The target is a DUF3108 domain-containing protein from Saprospiraceae.

Target sequence: MKNSSIVVSFNRQRRLIILLLIVTCQSLIAKDPPFISGEKTVYKIFYNWNFVWLSAGEVVFDIKDEGDFYHIEVTGRTYSSYEWFYKVRDKFHTYLDKKTLKPKLYIRDIQEGSYYHYEKIVFDYKSNVINSYVGKSIGDTKLTVLPMQENVYDLISTMYFLRSVNRNELIAKQNIPFKMILDNEIYNLNIKCHRQSKINVKESGTYNVLNCITDVVTGNVFRKNTSLQVNVGNDDNLIPVLIESPLSVGSVKAILKSHQNLKHPFFSKL

Starting minibinder sequence: MSKKEELAEEILKLLAELLKSGSISEEDAKKLAKKVQKAFDDSDDDDDDDDVIDKLEQAVAILQVVSAFRNLFRKRR

The predicted pose of the binder on its target:
Amino acid sequence: MKNSSIVVSFNRQRRLIILLLIVTCQSLIAKDPPFISGEKTVYKIFYNWNFVWLSAGEVVFDIKDEGDFYHIEVTGRTYSSYEWFYKVRDKFHTYLDKKTLKPKLYIRDIQEGSYYHYEKIVFDYKSNVINSYVGKSIGDTKLTVLPMQENVYDLISTMYFLRSVNRNELIAKQNIPFKMILDNEIYNLNIKCHRQSKINVKESGTYNVLNCITDVVTGNVFRKNTSLQVNVGNDDNLIPVLIESPLSVGSVKAILKSHQNLKHPFFSKL
Amino acid sequence: MSKKEELAEEILKLLAELLKSGSISEEDAKKLAKKVQKAFDDSDDDDDDDDVIDKLEQAVAILQVVSAFRNLFRKRR
Repeated sequence: MKNSSIVVSFNRQRRLIILLLIVTCQSLIAKDPPFISGEKTVYKIFYNWNFVWLSAGEVVFDIKDEGDFYHIEVTGRTYSSYEWFYKVRDKFHTYLDKKTLKPKLYIRDIQEGSYYHYEKIVFDYKSNVINSYVGKSIGDTKLTVLPMQENVYDLISTMYFLRSVNRNELIAKQNIPFKMILDNEIYNLNIKCHRQSKINVKESGTYNVLNCITDVVTGNVFRKNTSLQVNVGNDDNLIPVLIESPLSVGSVKAILKSHQNLKHPFFSKL
Repeated sequence: MSKKEELAEEILKLLAELLKSGSISEEDAKKLAKKVQKAFDDSDDDDDDDDVIDKLEQAVAILQVVSAFRNLFRKRR
């Protein structure tokens, strides 16, 4: 009886060890994100209210190769015709480890009229802390040290993390949790792709998309209980083609204007 | 109320909300309010209404976009 139990346990243990080794070998394969260095996407930012449709500016996402890191640079600007009133020049950086796709360094540098905001976040995995510097400029910041949490991303790296989720898991209508740090706060957020559809995006094209919603708590400008709506091209790139946020009056939209160097064929565009 | 008056009121409301939240400086709020007043005063001729309406709509659009971005992922106050 005792020897029979040992033999059965040994055989199951060998099967489990072999299965674990197979899974471990798959985990040692370098992570294969749905993007490559040189990818560039350009979004037009619209405010839409009834029949009014105004393009106020652009946001450019640009992935650069910096050795062991993807350097993602994001620039936001107003068009010159709007700058009689208010000028926007925003710049973001995040540096993703190519092996783990986790951020190492994030910088947000905001200039909007005379409003200035600067945020630098150093993700120190060795010391298990997040060093967050927030202020008006690089030379005028206050340090806050936060305990590291598992799977915390900055504003920009979050967008690329969400693209790296397996598309079949998105189609299965899973609620995908993620944690985002912004201005010394860690937000526990979720995204769910609840539907697939074909949409026509004004001035951009017609796309097969995953219709995704992220649950966000927003201030008075947004409608109560509002979610950010993200329409993701239904192909292996998973780039957003339309992002919408309903406001108490009208909506704000980011619309894909152009792209370069997508890793996969852009089959979602019809 | 005229279209120009509605847009001017919306802009001033947005500026007040941005100022209250600390999302815009007092200096910028005053400067932007003066730009709105000047645009409105320059429209006392009926033949300029379309150009002024376009400018006021541009101002609303910029303020709404800026406000949306600064308040995204913020807890309700």

All structures and binding effects described here are computed, and only experiments could confirm them.

The first candidate carries E10D, K35L and K75L, and it ranks worse than the starting design. The binder's K35, in helix 2, lies against the target's F85 and hydrogen bonds to the backbone of W84 and F85, whereas binder residues E10 and K75 only graze the target. A leucine side chain cannot make those bonds, so K35L is a plausible cause, but the candidate has no reliable pose to check. The starting design remains the running best.

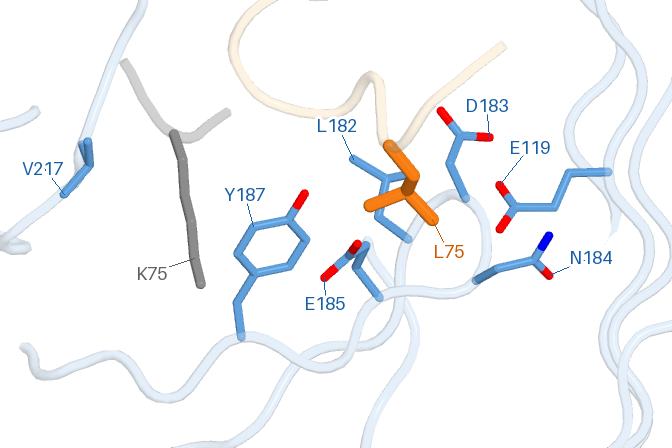
K75L, overlaid on the earlier design's pose near target residues D183, E185 and V217, with the old side chain gray, the new one orange and the target's residues blue. These views use one predicted model apiece and draw its polar contacts as dashes; the discussion ignores those that don't recur across predictions.

With V65I, F69Y and N71A, all in helix 3, the next candidate is predicted to bind more tightly. V65 touches the target's I45, while the larger isoleucine also reaches F46, Y47 and V252. F69 has no steady partner, but tyrosine meets the target's E112 and uses its hydroxyl to hydrogen bond with D90. Position 71 is marginal before and after. Better hydrophobic filling and the new bond may both help, despite a few contacts lost elsewhere. All three substitutions enter the running best.

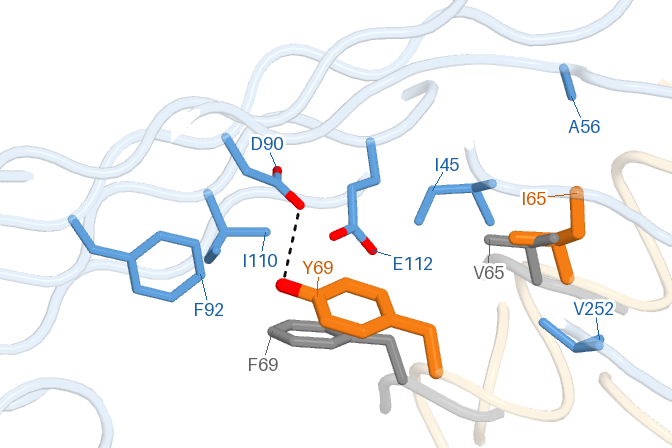
V65I and F69Y, with target residues I45, D90, E112 and V252.

Combining K35L, A71L and R74M gives a strongly negative predicted effect, and the binder can no longer be placed with confidence. In the running best, A71 only brushes the target's T218 and R74 has no stable contact. K35L again removes the bonds to the target's backbone, which strengthens the suspicion that this lysine matters without isolating it.

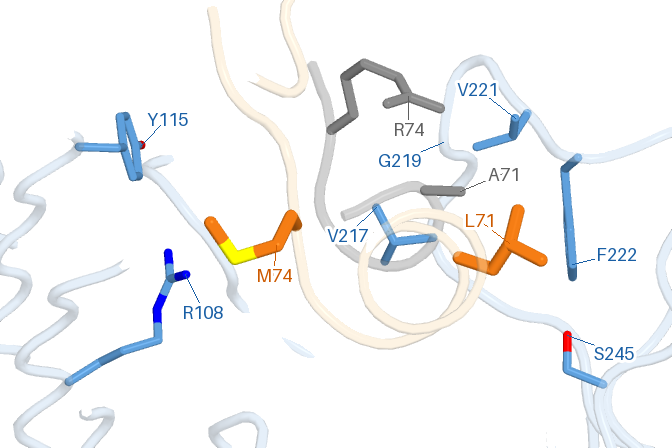
R74M and A71L, with target residues Y115, V217, V221 and F222.

The candidate with K35N, A39W and Q64T ranks far worse, and its position on the target is uncertain. Asparagine is polar but may be too short to replace K35. Tryptophan adds considerable bulk where the binder's A39 already meets the target's W84. Threonine probably lacks the reach of Q64, which hydrogen bonds to the target's Y47 and rests against L247.

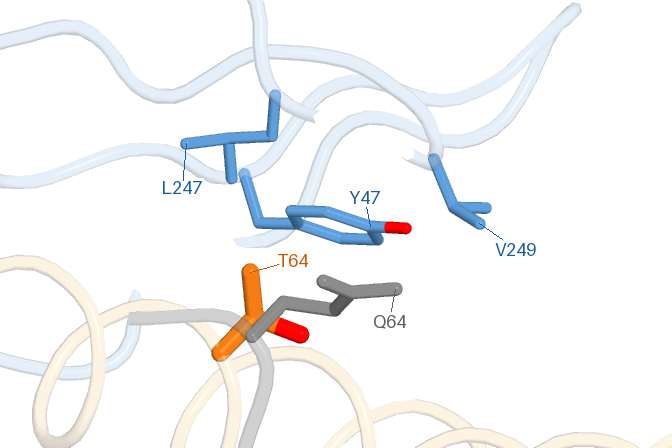
Q64T, with target residues Y47, L247 and V249.

I65L, R70F, F73L and R77W together are predicted to bind much more weakly, with no dependable model of the complex. The binder's R70 forms a salt bridge with the target's E112 and a hydrogen bond with Y86, neither of which phenylalanine can supply. The candidate also reshapes the well-surrounded I65 and shrinks F73, which contacts the target's L155 and L182. R77 has no steady partner to lose.

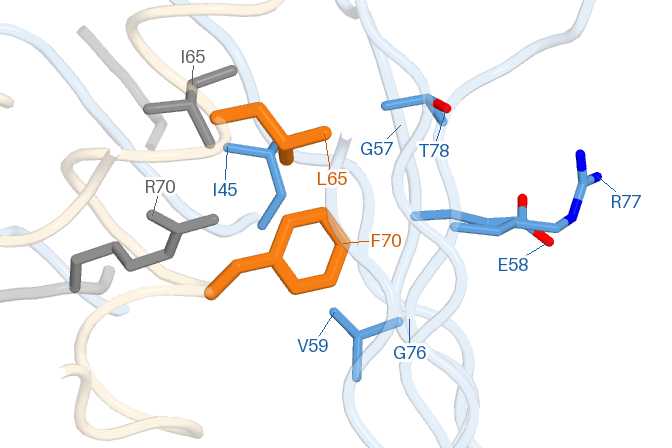
I65L and R70F, with target residues I45, G57, V59 and T78.

For K55H, E57S, R74N and R77N, the predicted effect is negative. Histidine keeps K55's contact with the target's W84, and the other three positions make glancing contacts at most, before or after. Elsewhere, the binder's first helix picks up the target's N50 and F51, while binder residues A39, I62 and F73 lose W84, Y82 and L182, respectively. This suggests a shifted binder whose gains do not repay its hydrophobic losses.

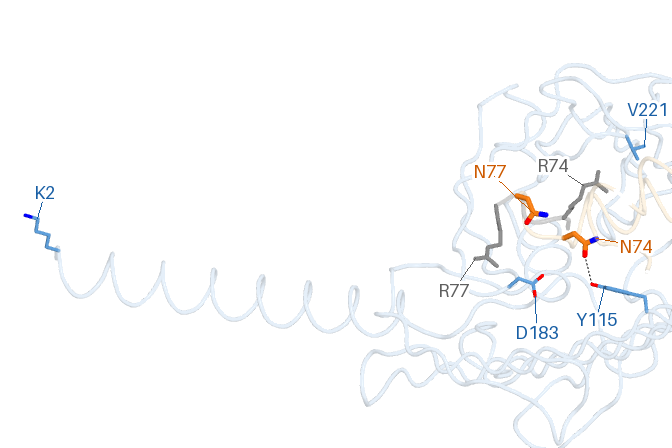
R74N and R77N, with target residues Y115, D183 and V221.

A candidate bearing I62L, Q64R and A71G ranks worse. L62 retains isoleucine's contacts with the target's Y82 and Y86 and adds A56 and F85. R64 stays beside the target's Y47 and L247 and reaches V249, but loses the hydrogen bond to Y47. G71 gives up a faint contact with the target's T218, and glycine generally destabilizes helices. The lost bond or a looser helix could outweigh the extra contacts.

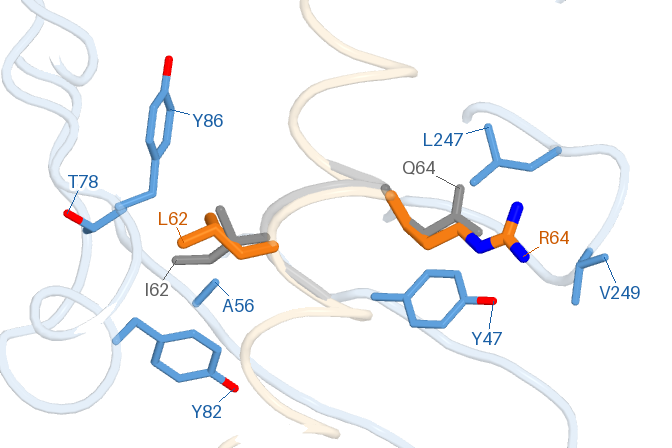
I62L and Q64R, with target residues Y47, Y82, Y86 and V249.

Q58R, I62V and F73H make the predicted binding much weaker and leave no trustworthy pose. The binder's Q58 lies along the target's Y82 and hydrogen bonds to W84, an arrangement that a longer, charged arginine may not reproduce. Valine offers less surface than I62 to the target's Y82 and Y86, and histidine brings polarity to the place where F73 meets target leucines.

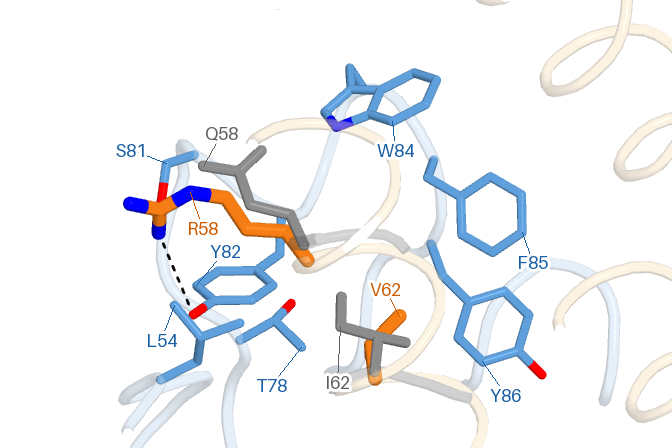
I62V and Q58R, with target residues Y82, W84, F85 and Y86.

When K55R, A59V and R70A are introduced, the candidate ranks far worse and does not settle convincingly on the target. The binder's K55 and A59 sit against the target's W84 and F85, respectively, where larger replacements might crowd the rings. R70A also removes the salt bridge to the target's E112, as R70F did, so that loss is a recurring suspect.

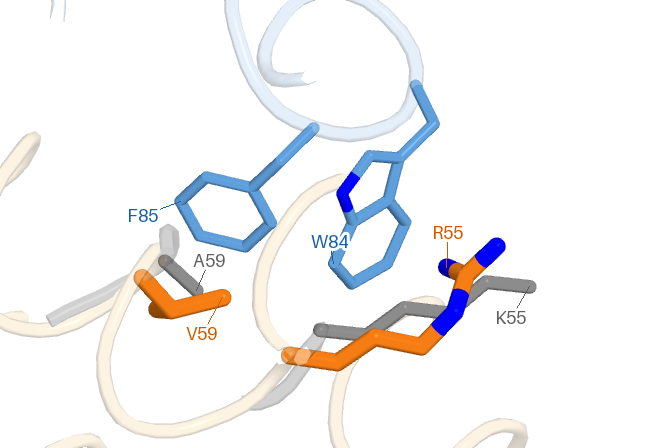
A59V and K55R, with target residues W84 and F85.

The predicted effect of A59P, L63A and Y69L is strongly negative, and the binding geometry is unresolved. Proline lacks a backbone NH and probably distorts helix 3 just where it meets the target's F85. L63A trims another side chain touching that ring, while Y69L removes the hydroxyl that bonds to the target's D90. Any of these could account for the drop.

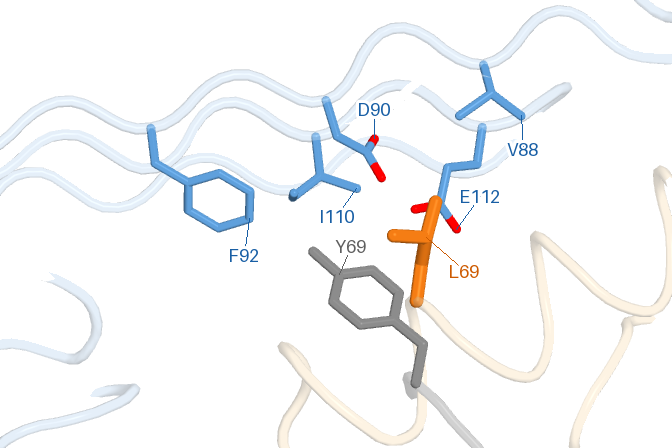
Y69L, with target residues D90, F92, I110 and E112.

D28E, I62L and Q64R give a candidate that ranks about level with the running best, which stays unchanged. E28 preserves aspartate's hydrogen bonds to the target's S114. L62 and R64 broaden their contacts as before, but the bond to the target's Y47 is lost, as is the one from the binder's Y69 to D90. The same pair ranked worse alongside A71G, suggesting that the glycine hurts, that E28 compensates, or both.

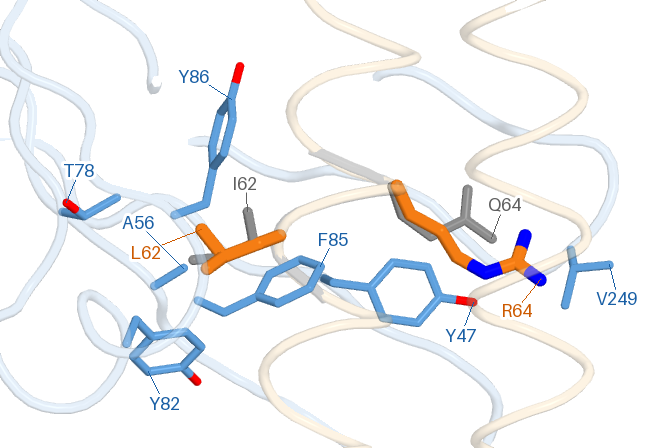
I62L and Q64R, with target residues Y47, A56, F85 and V249.

With L56V, I65V and L72M, the candidate is predicted to bind far more weakly and lacks a credible pose. I65V shortens a side chain that spans the target's I45, F46, Y47 and V252, though the starting design docks with valine here. L72M puts a more flexible residue against the target's V216. L56 has no regular target contact but might support the binder's fold. The contacts alone do not explain so large a fall.

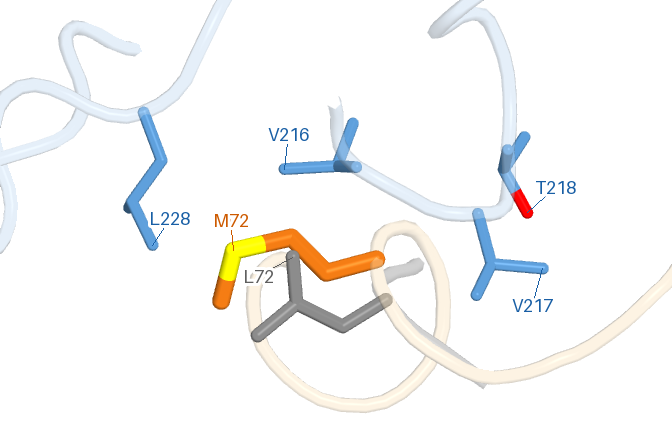
L72M, with target residues V216, V217, T218 and L228.

Another candidate combines Q58L, I62V and R74F and ranks far worse, with no clear placement on the target. Leucine cannot make Q58's hydrogen bond to the target's W84, valine again shrinks position 62, and phenylalanine replaces an unengaged loop arginine. Both candidates that replace Q58 also carry I62V, so the two effects cannot be separated.

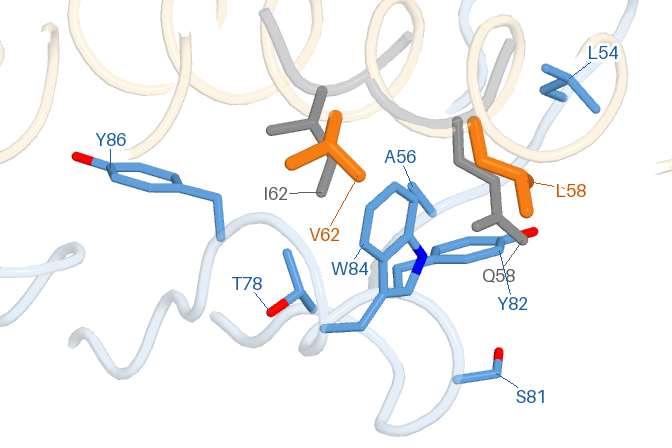
I62V and Q58L, with target residues Y82, W84 and Y86.

S21K, S23L and A68V have a strongly positive predicted effect. The binder's A68, in helix 3, touches the target's V252, and valine extends that contact to S245 and L247. Neither serine has a steady target contact. L23 gains none, and K21 comes near the like charge of the target's R223. Filling space at position 68 is thus the likeliest explanation, although it is not tested alone. This candidate becomes the running best.

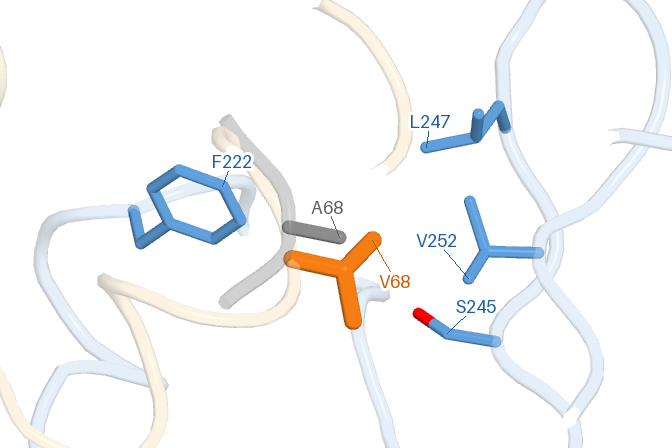
A68V, with target residues F222, S245, L247 and V252.

Adding D28E, V36A, R74Q and R77Q yields a candidate that ranks better. E28 keeps the hydrogen bonds to the target's S114, and its longer side chain also meets Y86. Q74 and Q77 both settle against the target's Y115, where the arginines had little or no contact. The binder's L72 gains a backbone hydrogen bond with the target's V217. These gains appear to outweigh the fading contact with the target's F85 when V36 becomes alanine, and all four substitutions are carried forward.

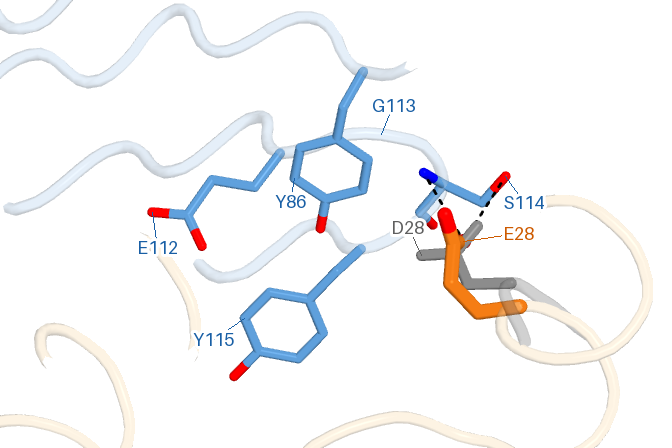
D28E, with target residues Y86, E112, S114 and Y115.

This design is the best overall. It ranks far better than the starting design, and its interface is predicted with confidence.

Final binder sequence: MSKKEELAEEILKLLAELLKKGLISEEEAKKLAKKAQKAFDDSDDDDDDDDVIDKLEQAVAILQIVSVYRALFQKRQ

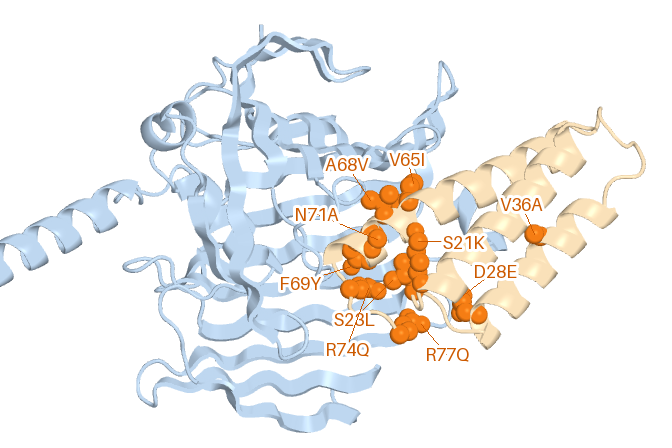
The final complex, with the target pale blue, the binder pale orange and side chains that differ from the start as orange spheres.

The predictions favor a binder whose third helix presents closely fitting hydrophobic side chains to the target. Binder I65 and V68 cover the patch formed by target I45, F46, Y47, S245, L247 and V252. Binder L32, A59, I62, L63 and V66 meet the aromatic cluster of target Y82, W84, F85 and Y86, with leucine apparently tolerable at 62. Farther along, binder L72 and F73 rest against target V216 and L155.

Around these contacts, the favored designs keep polar groups with enough reach for their partners. Binder E28 bonds to target S114, K35 to the backbone of F85, Q58 to W84 and Q64 to Y47, while binder R70 pairs with target E112. Tyrosine at binder position 69 lies against E112, though its bond to target D90 is not seen in every model. Glutamines at 74 and 77 suit the surface of target Y115.

The predictions argue against replacing the binder's K35, Q58 or R70, shrinking I62 or F73, adding bulk beside the target's W84 and F85, and putting proline or glycine in helix 3. Because every candidate changes several residues at once, these preferences are inferences from combinations.